Biochemist: The target is a bacterial molybdopterin synthase catalytic subunit: MVLLTDQPLDSQVAINAVLTDADGAYVLFVGTTRNHARGRSVTGLEYDAYKPLAESQMAQIVAAVQERWGLACAILHRTGYVAVGEASVVIAVASPHRAEAFAACQWAIDTLKADVPIWKKEYAADGTYWIEGDASLPAQKEAAA

The starting minibinder is: SNSYKESYVIILRREGDNYVVTLLREDTGKKKVYTVKSENLIDFVEWILEMLPPGSRVRIVLE

Predicted structure:
Amino acid sequence: MVLLTDQPLDSQVAINAVLTDADGAYVLFVGTTRNHARGRSVTGLEYDAYKPLAESQMAQIVAAVQERWGLACAILHRTGYVAVGEASVVIAVASPHRAEAFAACQWAIDTLKADVPIWKKEYAADGTYWIEGDASLPAQKEAAA
Amino acid sequence: SNSYKESYVIILRREGDNYVVTLLREDTGKKKVYTVKSENLIDFVEWILEMLPPGSRVRIVLE
């Protein structure tokens, strides 16, 4: 199951999509929106995706989890405005055994962040910036000076 | 800051019915690589250009 939505994410939807009576565990990753620039005023966050490619690549990640581990995976990602502290991404993986669920879930989120065209836009008091992934946000205090 | 100093290269390479699109940030050397269907290339490049910081300098290179 994959979902791009402008609505609040429900982790239970992801769990219900993967968990069966044959499973002994599930792993849930919840990515929340951060007040990353605590030294800089952040007025809002927005996610945008190139949906045709993003949906296809998310589906490929789910298929690869099935191929490599034989496990069900669900990936939900939010688009549009996301309040600080709300979930931007939910990944669920269910497994008979917890070790594979952890490994597959970590691989899924790492692959999603590396390959899928979903970009975060950070709104500051004096401008709007698009950020390709969190690592490109400066740690400097130039907005505070 | 990085939001005011930006230079990007969008490198396009045709592979059959697809394009491999590389977005390279020149000051950091960071890159992202995407594969899109040829029919979606222009739409995808337009999406990238809209998402880059205002005032970004961008070169488009055909390989």
């Amino acid at each position: 199951m994959v979902l791009l939505t402008d609505q609040p994410l429900d982790s239970q939807v992801a769990i219900n999509a993967v968990l069966t009576d044959a499973d002994g565990a599930y792993v849930l990753f919840v990515g929340t929106t951060r007040n990353h620039a605590r030294g800089r005023s952040v007025t809002g966050l927005e996610y945008d995706a190139y949906k045709p490619l993003a949906e296809s690549q998310m589906a490929q990640i789910v298929a690869a989890v099935q191929e490599r581990w034989g496990l069900a995976c669900a990936i939900l990602h939010r688009t549009g405005y996301v309040a600080v502290g709300e979930a931007s991404v939910v990944i669920a993986v269910a497994s008979p055994h917890r070790a594979e669920a952890f490994a597959a879930c970590q691989w899924a989120i790492d692959t999603l962040k590396a390959d899928v065209p979903i970009w975060k836009k950070e709104y500051a008091a004096d401008g709007t910036y698009w950020i390709e992934g969190d690592a490109s946000l400066p740690a400097q205090k130039e907005a505070a000076a | 800051s990085n939001s005011y100093k930006e230079s990007y290269v969008i490198i396009l390479r045709r592979e059959g019915d697809n394009y491999v699109v590389t977005l390279l940030r020149e000051d950091t050397g960071k890159k992202k690589v995407y594969t899109v269907k040829s029919e979606n290339l222009i739409d995808f490049v337009e999406w990238i250009l809209e998402m880059l910081p205002p005032g970004s300098r961008v070169r488009i290179v055909l390989e």

Structural biologist: All the structures and effects on binding we discuss are computed predictions, not measurements.

Biochemist: Consider binder Ser3 to His. Does it raise, lower, or preserve binding?

Structural biologist: It preserves predicted binding. Neither side chain at this loop position makes steady contact with the target. Binder Tyr34 picks up a contact with target Asp115, but the starting design stays.

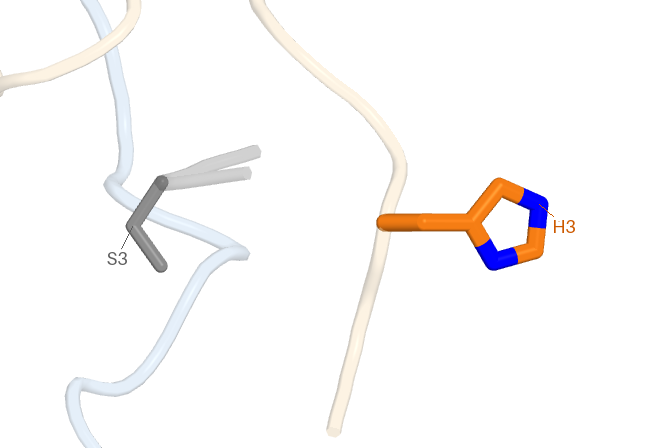
Ser3 to His, with the old binder laid onto the new pose, the old side chain gray and the new orange; target residues, otherwise blue, are too distant to draw. Throughout, dashed lines are the polar contacts of just the one model drawn; the text follows the consensus of the predictions, so the two can differ.

Biochemist: If we change Pro54 to Thr, do we lose affinity?

Structural biologist: No, predicted affinity holds. This loop residue has no steady target contact before or after, and the substitution is not kept.

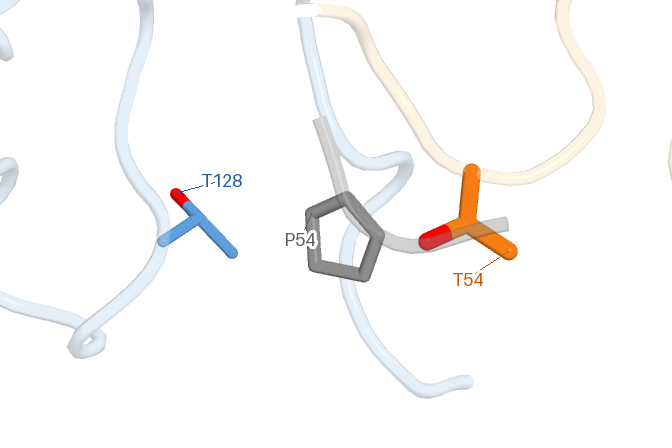
Pro54 to Thr, with target Thr128.

Biochemist: Judge the Lys30 to Tyr variant: does binding drop?

Structural biologist: No, it holds steady in the model. On the third strand, lysine only grazes target Ser136, while tyrosine lies against target Glu132 and Leu137 and hydrogen-bonds to the Glu132 backbone. The added contacts bring no clear gain, so lysine stays.

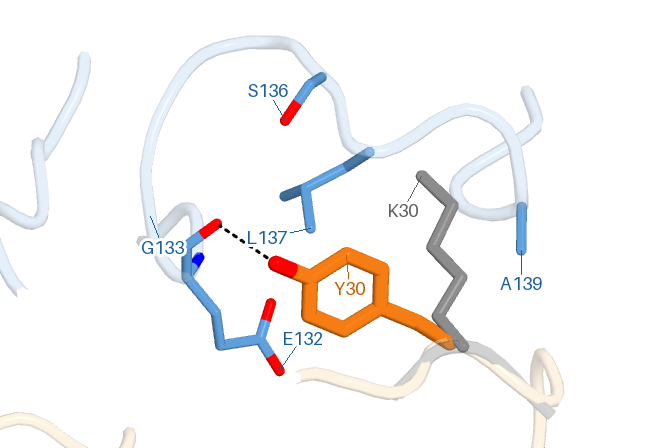
Lys30 to Tyr, with the old binder laid onto the new pose, near target Glu132, Ser136 and Leu137.

Biochemist: Consider Asp43 to Trp. Does it raise, lower, or preserve binding?

Structural biologist: It lowers predicted binding sharply. Asp43, in the binder's helix, rests against target Tyr50 and hydrogen-bonds to it. With tryptophan, the binder cannot be placed reliably. The added bulk or the loss of that bond may be responsible.

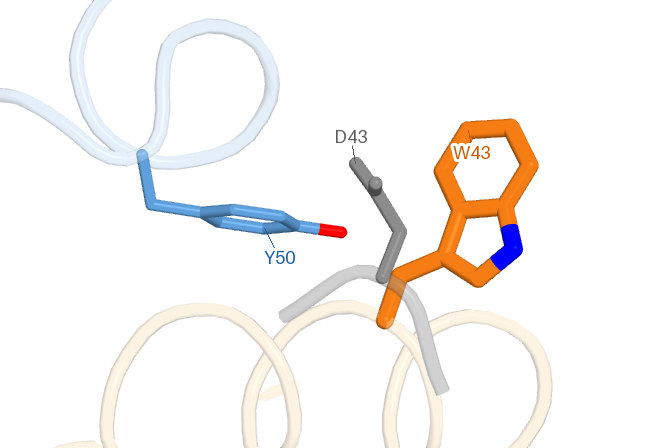
Asp43 to Trp, with target Tyr50.

Biochemist: If we change Asp43 to Glu, do we lose affinity?

Structural biologist: No, computed affinity is kept. Glutamate retains both the packing and the hydrogen bond with target Tyr50, suggesting that a carboxylate of either length fits. Aspartate stays.

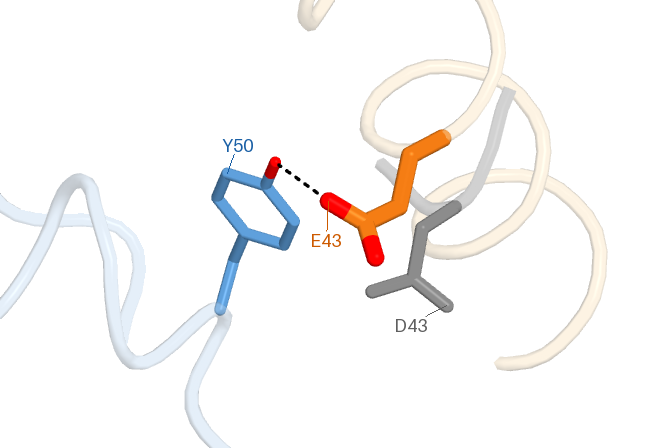
Asp43 to Glu, with target Tyr50.

Biochemist: Judge the variant combining Tyr4 to Phe, Lys32 to Glu, Asp43 to Asn and Ile48 to Thr: does binding drop?

Structural biologist: Yes, predicted binding drops steeply, and no dependable pose emerges. Binder Lys32, on the third strand, normally hydrogen-bonds to the backbone of target Lys113 and Ala114 and touches target Glu132, so a negative charge could be unwelcome. But the binder also alters Asp43, partner of target Tyr50, and Ile48, which grazes target Trp119, along with loop residue Tyr4, which has no steady contact. No single substitution can be blamed.

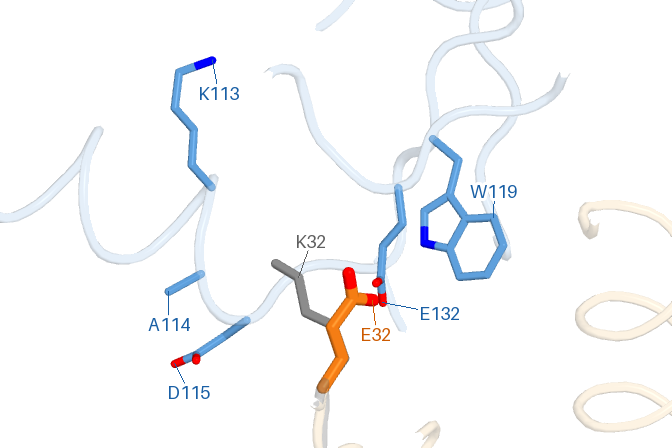
Lys32 to Glu, with the variant laid onto the earlier pose, near target Lys113, Ala114 and Glu132.

Biochemist: Consider Asn40 to Leu. Does binding rise, fall, or hold?

Structural biologist: It is predicted to rise. In the helix, asparagine brushes target Tyr50, and leucine brushes target Pro52 as well. A nonpolar side chain may suit those rings, though such light contacts explain little. This becomes the best design so far.

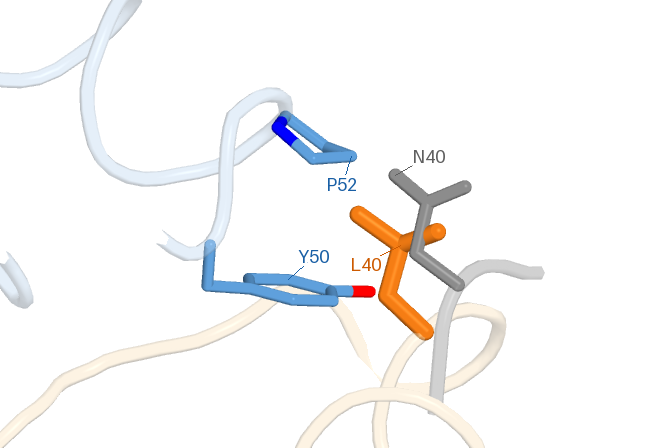
Asn40 to Leu, with target Tyr50 and Pro52.

Biochemist: If we add Glu6 to Gln, Leu23 to Val, Arg25 to His and Lys30 to Arg, do we lose affinity?

Structural biologist: No, we gain predicted affinity, and the binder shifts on the target. On its second strand, Val23 still meets target Trp119, while His25 gives up arginine's faint contacts with target Leu137 and Pro138. Binder position 30 trades a light touch on target Ala135 for a place near target Arg38, a like charge. Loop position 6 has no steady contact either way. These contacts don't explain the gain, but all four substitutions carry forward.

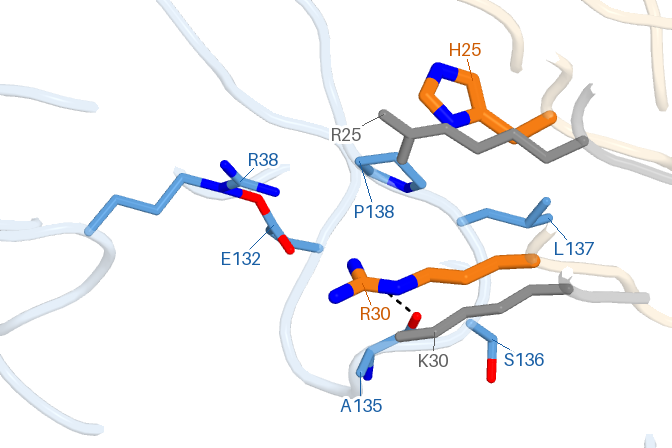
Lys30 to Arg and Arg25 to His, with target Arg38, Ala135, Leu137 and Pro138.

Biochemist: Judge the His25 to Lys variant: does binding drop?

Structural biologist: No, modelled binding holds steady. Neither residue engages the target consistently here, and histidine stays.

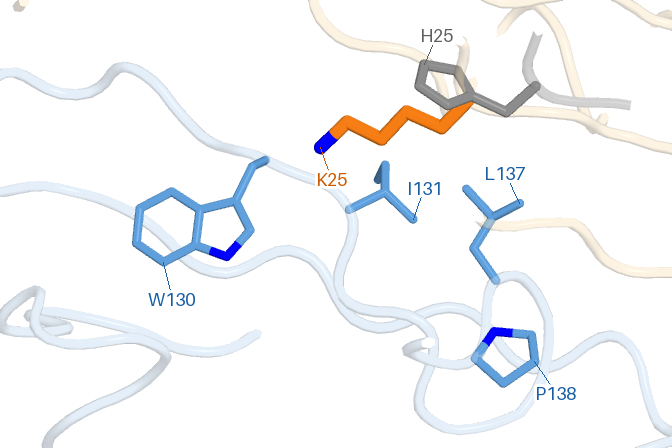
His25 to Lys, with target Trp130, Ile131, Leu137 and Pro138.

Biochemist: Consider Glu50 to Arg. Does it raise, lower, or preserve binding?

Structural biologist: It raises predicted binding. Glutamate at this helix position has no steady contact, and arginine only skims target Tyr129. The charge reversal might suit a site with several acidic residues, but Arg50 shows no salt bridge. This is now the best design so far, and in its model binder Tyr8, His25, Thr28 and Arg30 gather around target Asp134.

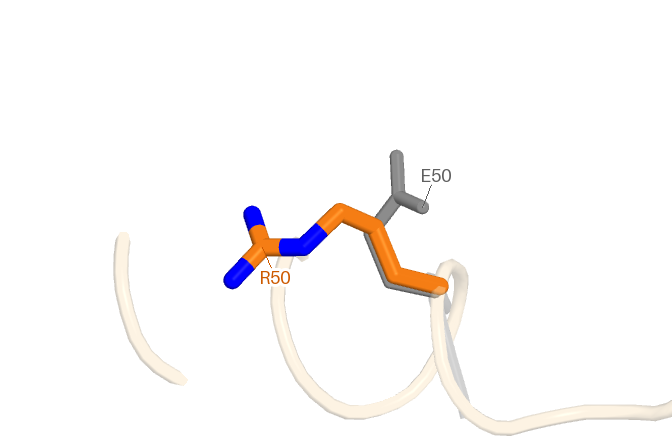
Glu50 to Arg, with no target residue close enough to draw.

Biochemist: If we change Trp47 to Gln, do we lose affinity?

Structural biologist: Yes, predicted affinity falls a long way. From the helix, tryptophan spans target Ala49, Tyr50, Pro117 and Trp119. Glutamine hydrogen-bonds to target Asp48 but no longer reaches Ala49 or Pro117, and binder Val23 and Lys32 lose touch with target Trp119. The new bond and contacts gained elsewhere apparently cannot replace a broad aromatic surface.

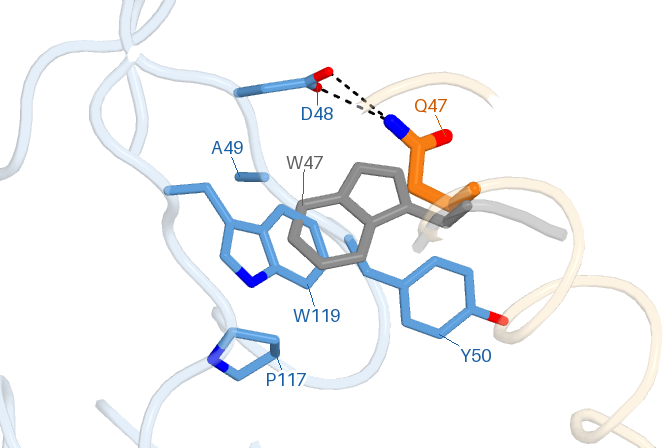
Trp47 to Gln, with target Asp48, Ala49, Tyr50, Pro117 and Trp119.

Biochemist: Judge the Tyr8 to Phe variant: does binding drop?

Structural biologist: Yes, it drops in the prediction. Tyr8, on the binder's first strand, hydrogen-bonds to target Asp134. Phenylalanine lacks the hydroxyl and settles against target Leu137 instead. Binder His25 and Thr28 also lose their packing against Asp134, so the hydroxyl probably helps organize contacts with this target loop.

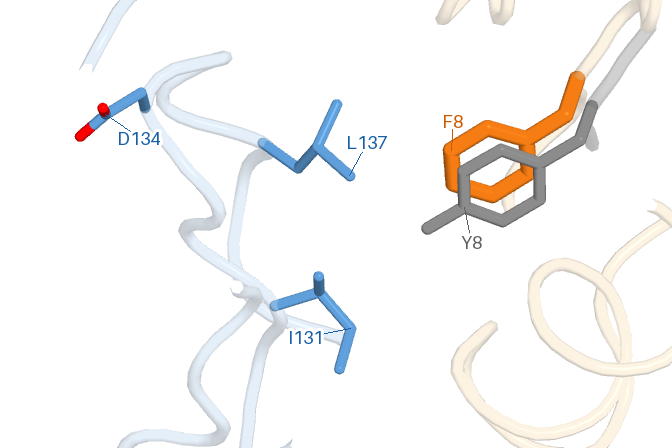
Tyr8 to Phe, with target Ile131, Asp134 and Leu137.

Biochemist: Consider Ile48 to Ser. Does binding rise, fall, or hold?

Structural biologist: It is expected to fall. This helix isoleucine now sits against target Trp119, which the small, polar serine hardly reaches. Binder Arg30 also loses its salt bridge to target Asp134, and binder Val36 its contact with target Leu53. Nonpolar bulk here seems to support the wider interface.

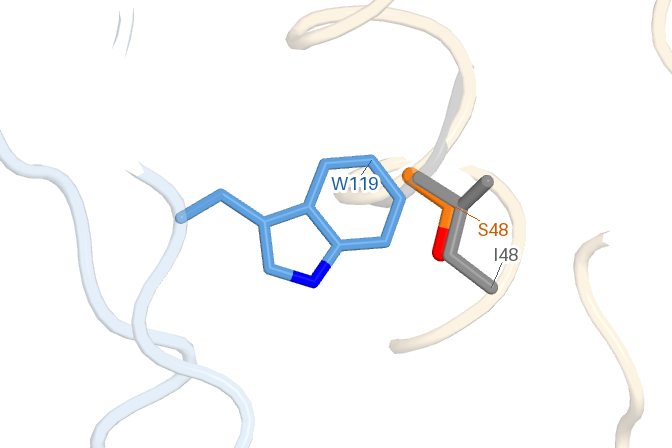
Ile48 to Ser, with target Trp119.

Biochemist: If we change Pro53 to Leu, do we lose affinity?

Structural biologist: Yes, computed affinity falls. Proline, in the loop after the helix, lies against target Tyr129, whereas leucine finds no steady partner. The binder shifts and loses packing against target Trp130 and Asp134. Proline's rigid ring may hold the loop in a useful shape.

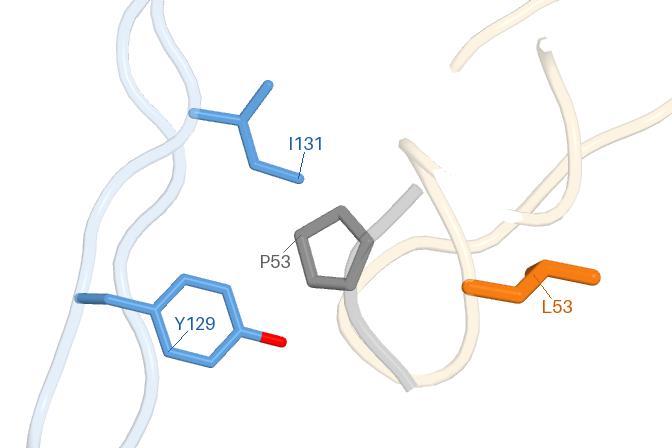
Pro53 to Leu, with target Tyr129 and Ile131.

Biochemist: Judge the Leu52 to Pro variant: does binding drop?

Structural biologist: Yes, predicted binding drops. In that same loop, leucine contacts target Trp119 while its backbone hydrogen-bonds to target Tyr129. Proline keeps neither interaction, plausibly because it restricts the backbone and lacks an amide hydrogen. The binder moves, gaining contacts near its N terminus but losing others with target Asp134.

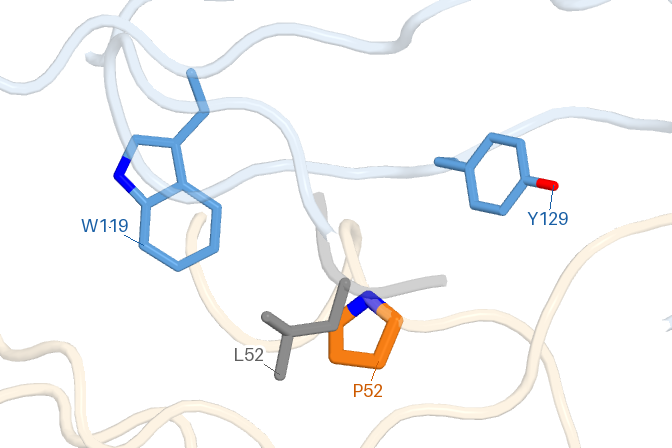
Leu52 to Pro, with target Trp119 and Tyr129.

Biochemist: Consider Asp43 to Asn, Phe44 to His, Met51 to Phe and Pro54 to Ile together. Do they raise, lower, or preserve binding?

Structural biologist: They lower predicted binding greatly, leaving the pose uncertain. In the best design so far, binder Asp43 bonds to target Tyr50, Phe44 covers target Tyr50, Leu53 and Pro117, Met51 meets target Asp48, Trp119 and Lys121, and Pro54 touches target Tyr129. Asp43 to Asn appears in both combinations that lose a reliable pose, but it is never tried alone, so its role is unresolved.

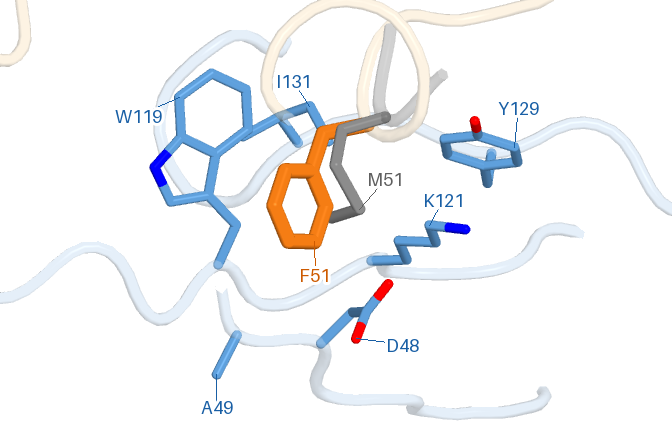
Met51 to Phe, with the variant laid onto the earlier pose, near target Asp48, Trp119, Lys121 and Tyr129.

Biochemist: Which design is best overall?

Structural biologist: The one carrying Glu6 to Gln, Leu23 to Val, Arg25 to His, Lys30 to Arg, Asn40 to Leu and Glu50 to Arg. It has a confidently modelled interface and is predicted to bind far better than the start: SNSYKQSYVIILRREGDNYVVTVLHEDTGRKKVYTVKSELLIDFVEWILRMLPPGSRVRIVLE

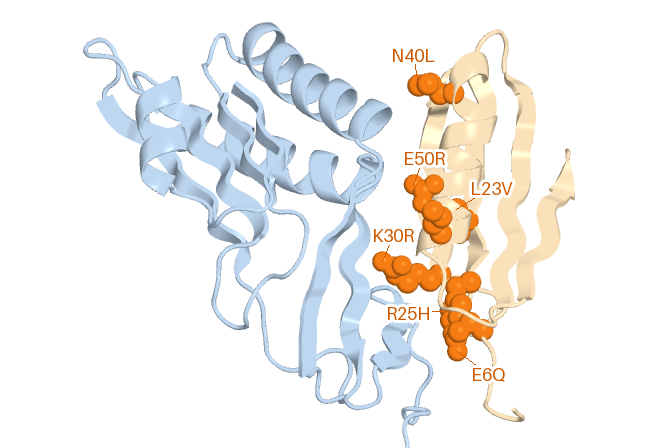
The final complex, with the target pale blue, the binder pale orange and side chains that differ from the start as orange spheres.

Biochemist: What does this target want from a binder?

Structural biologist: The predictions favor a nonpolar face over target Tyr50, Leu53, Pro117 and Trp119. On the binder, that means a large aromatic at Trp47 and aliphatic bulk at Ile48 and Leu52. Binder Val23, Tyr34, Phe44 and Met51 complete the face, though none is tested alone.

Around it, they favor a carboxylate at binder position 43 for target Tyr50, the hydroxyl of binder Tyr8 for target Asp134, and proline at binder position 53 against target Tyr129. At the binder's rim, leucine at 40 and arginine at 50 each help despite scant contact.

They argue against smaller polar residues at binder positions 47 and 48, tryptophan at 43, phenylalanine at 8, proline at 52 and leucine at 53.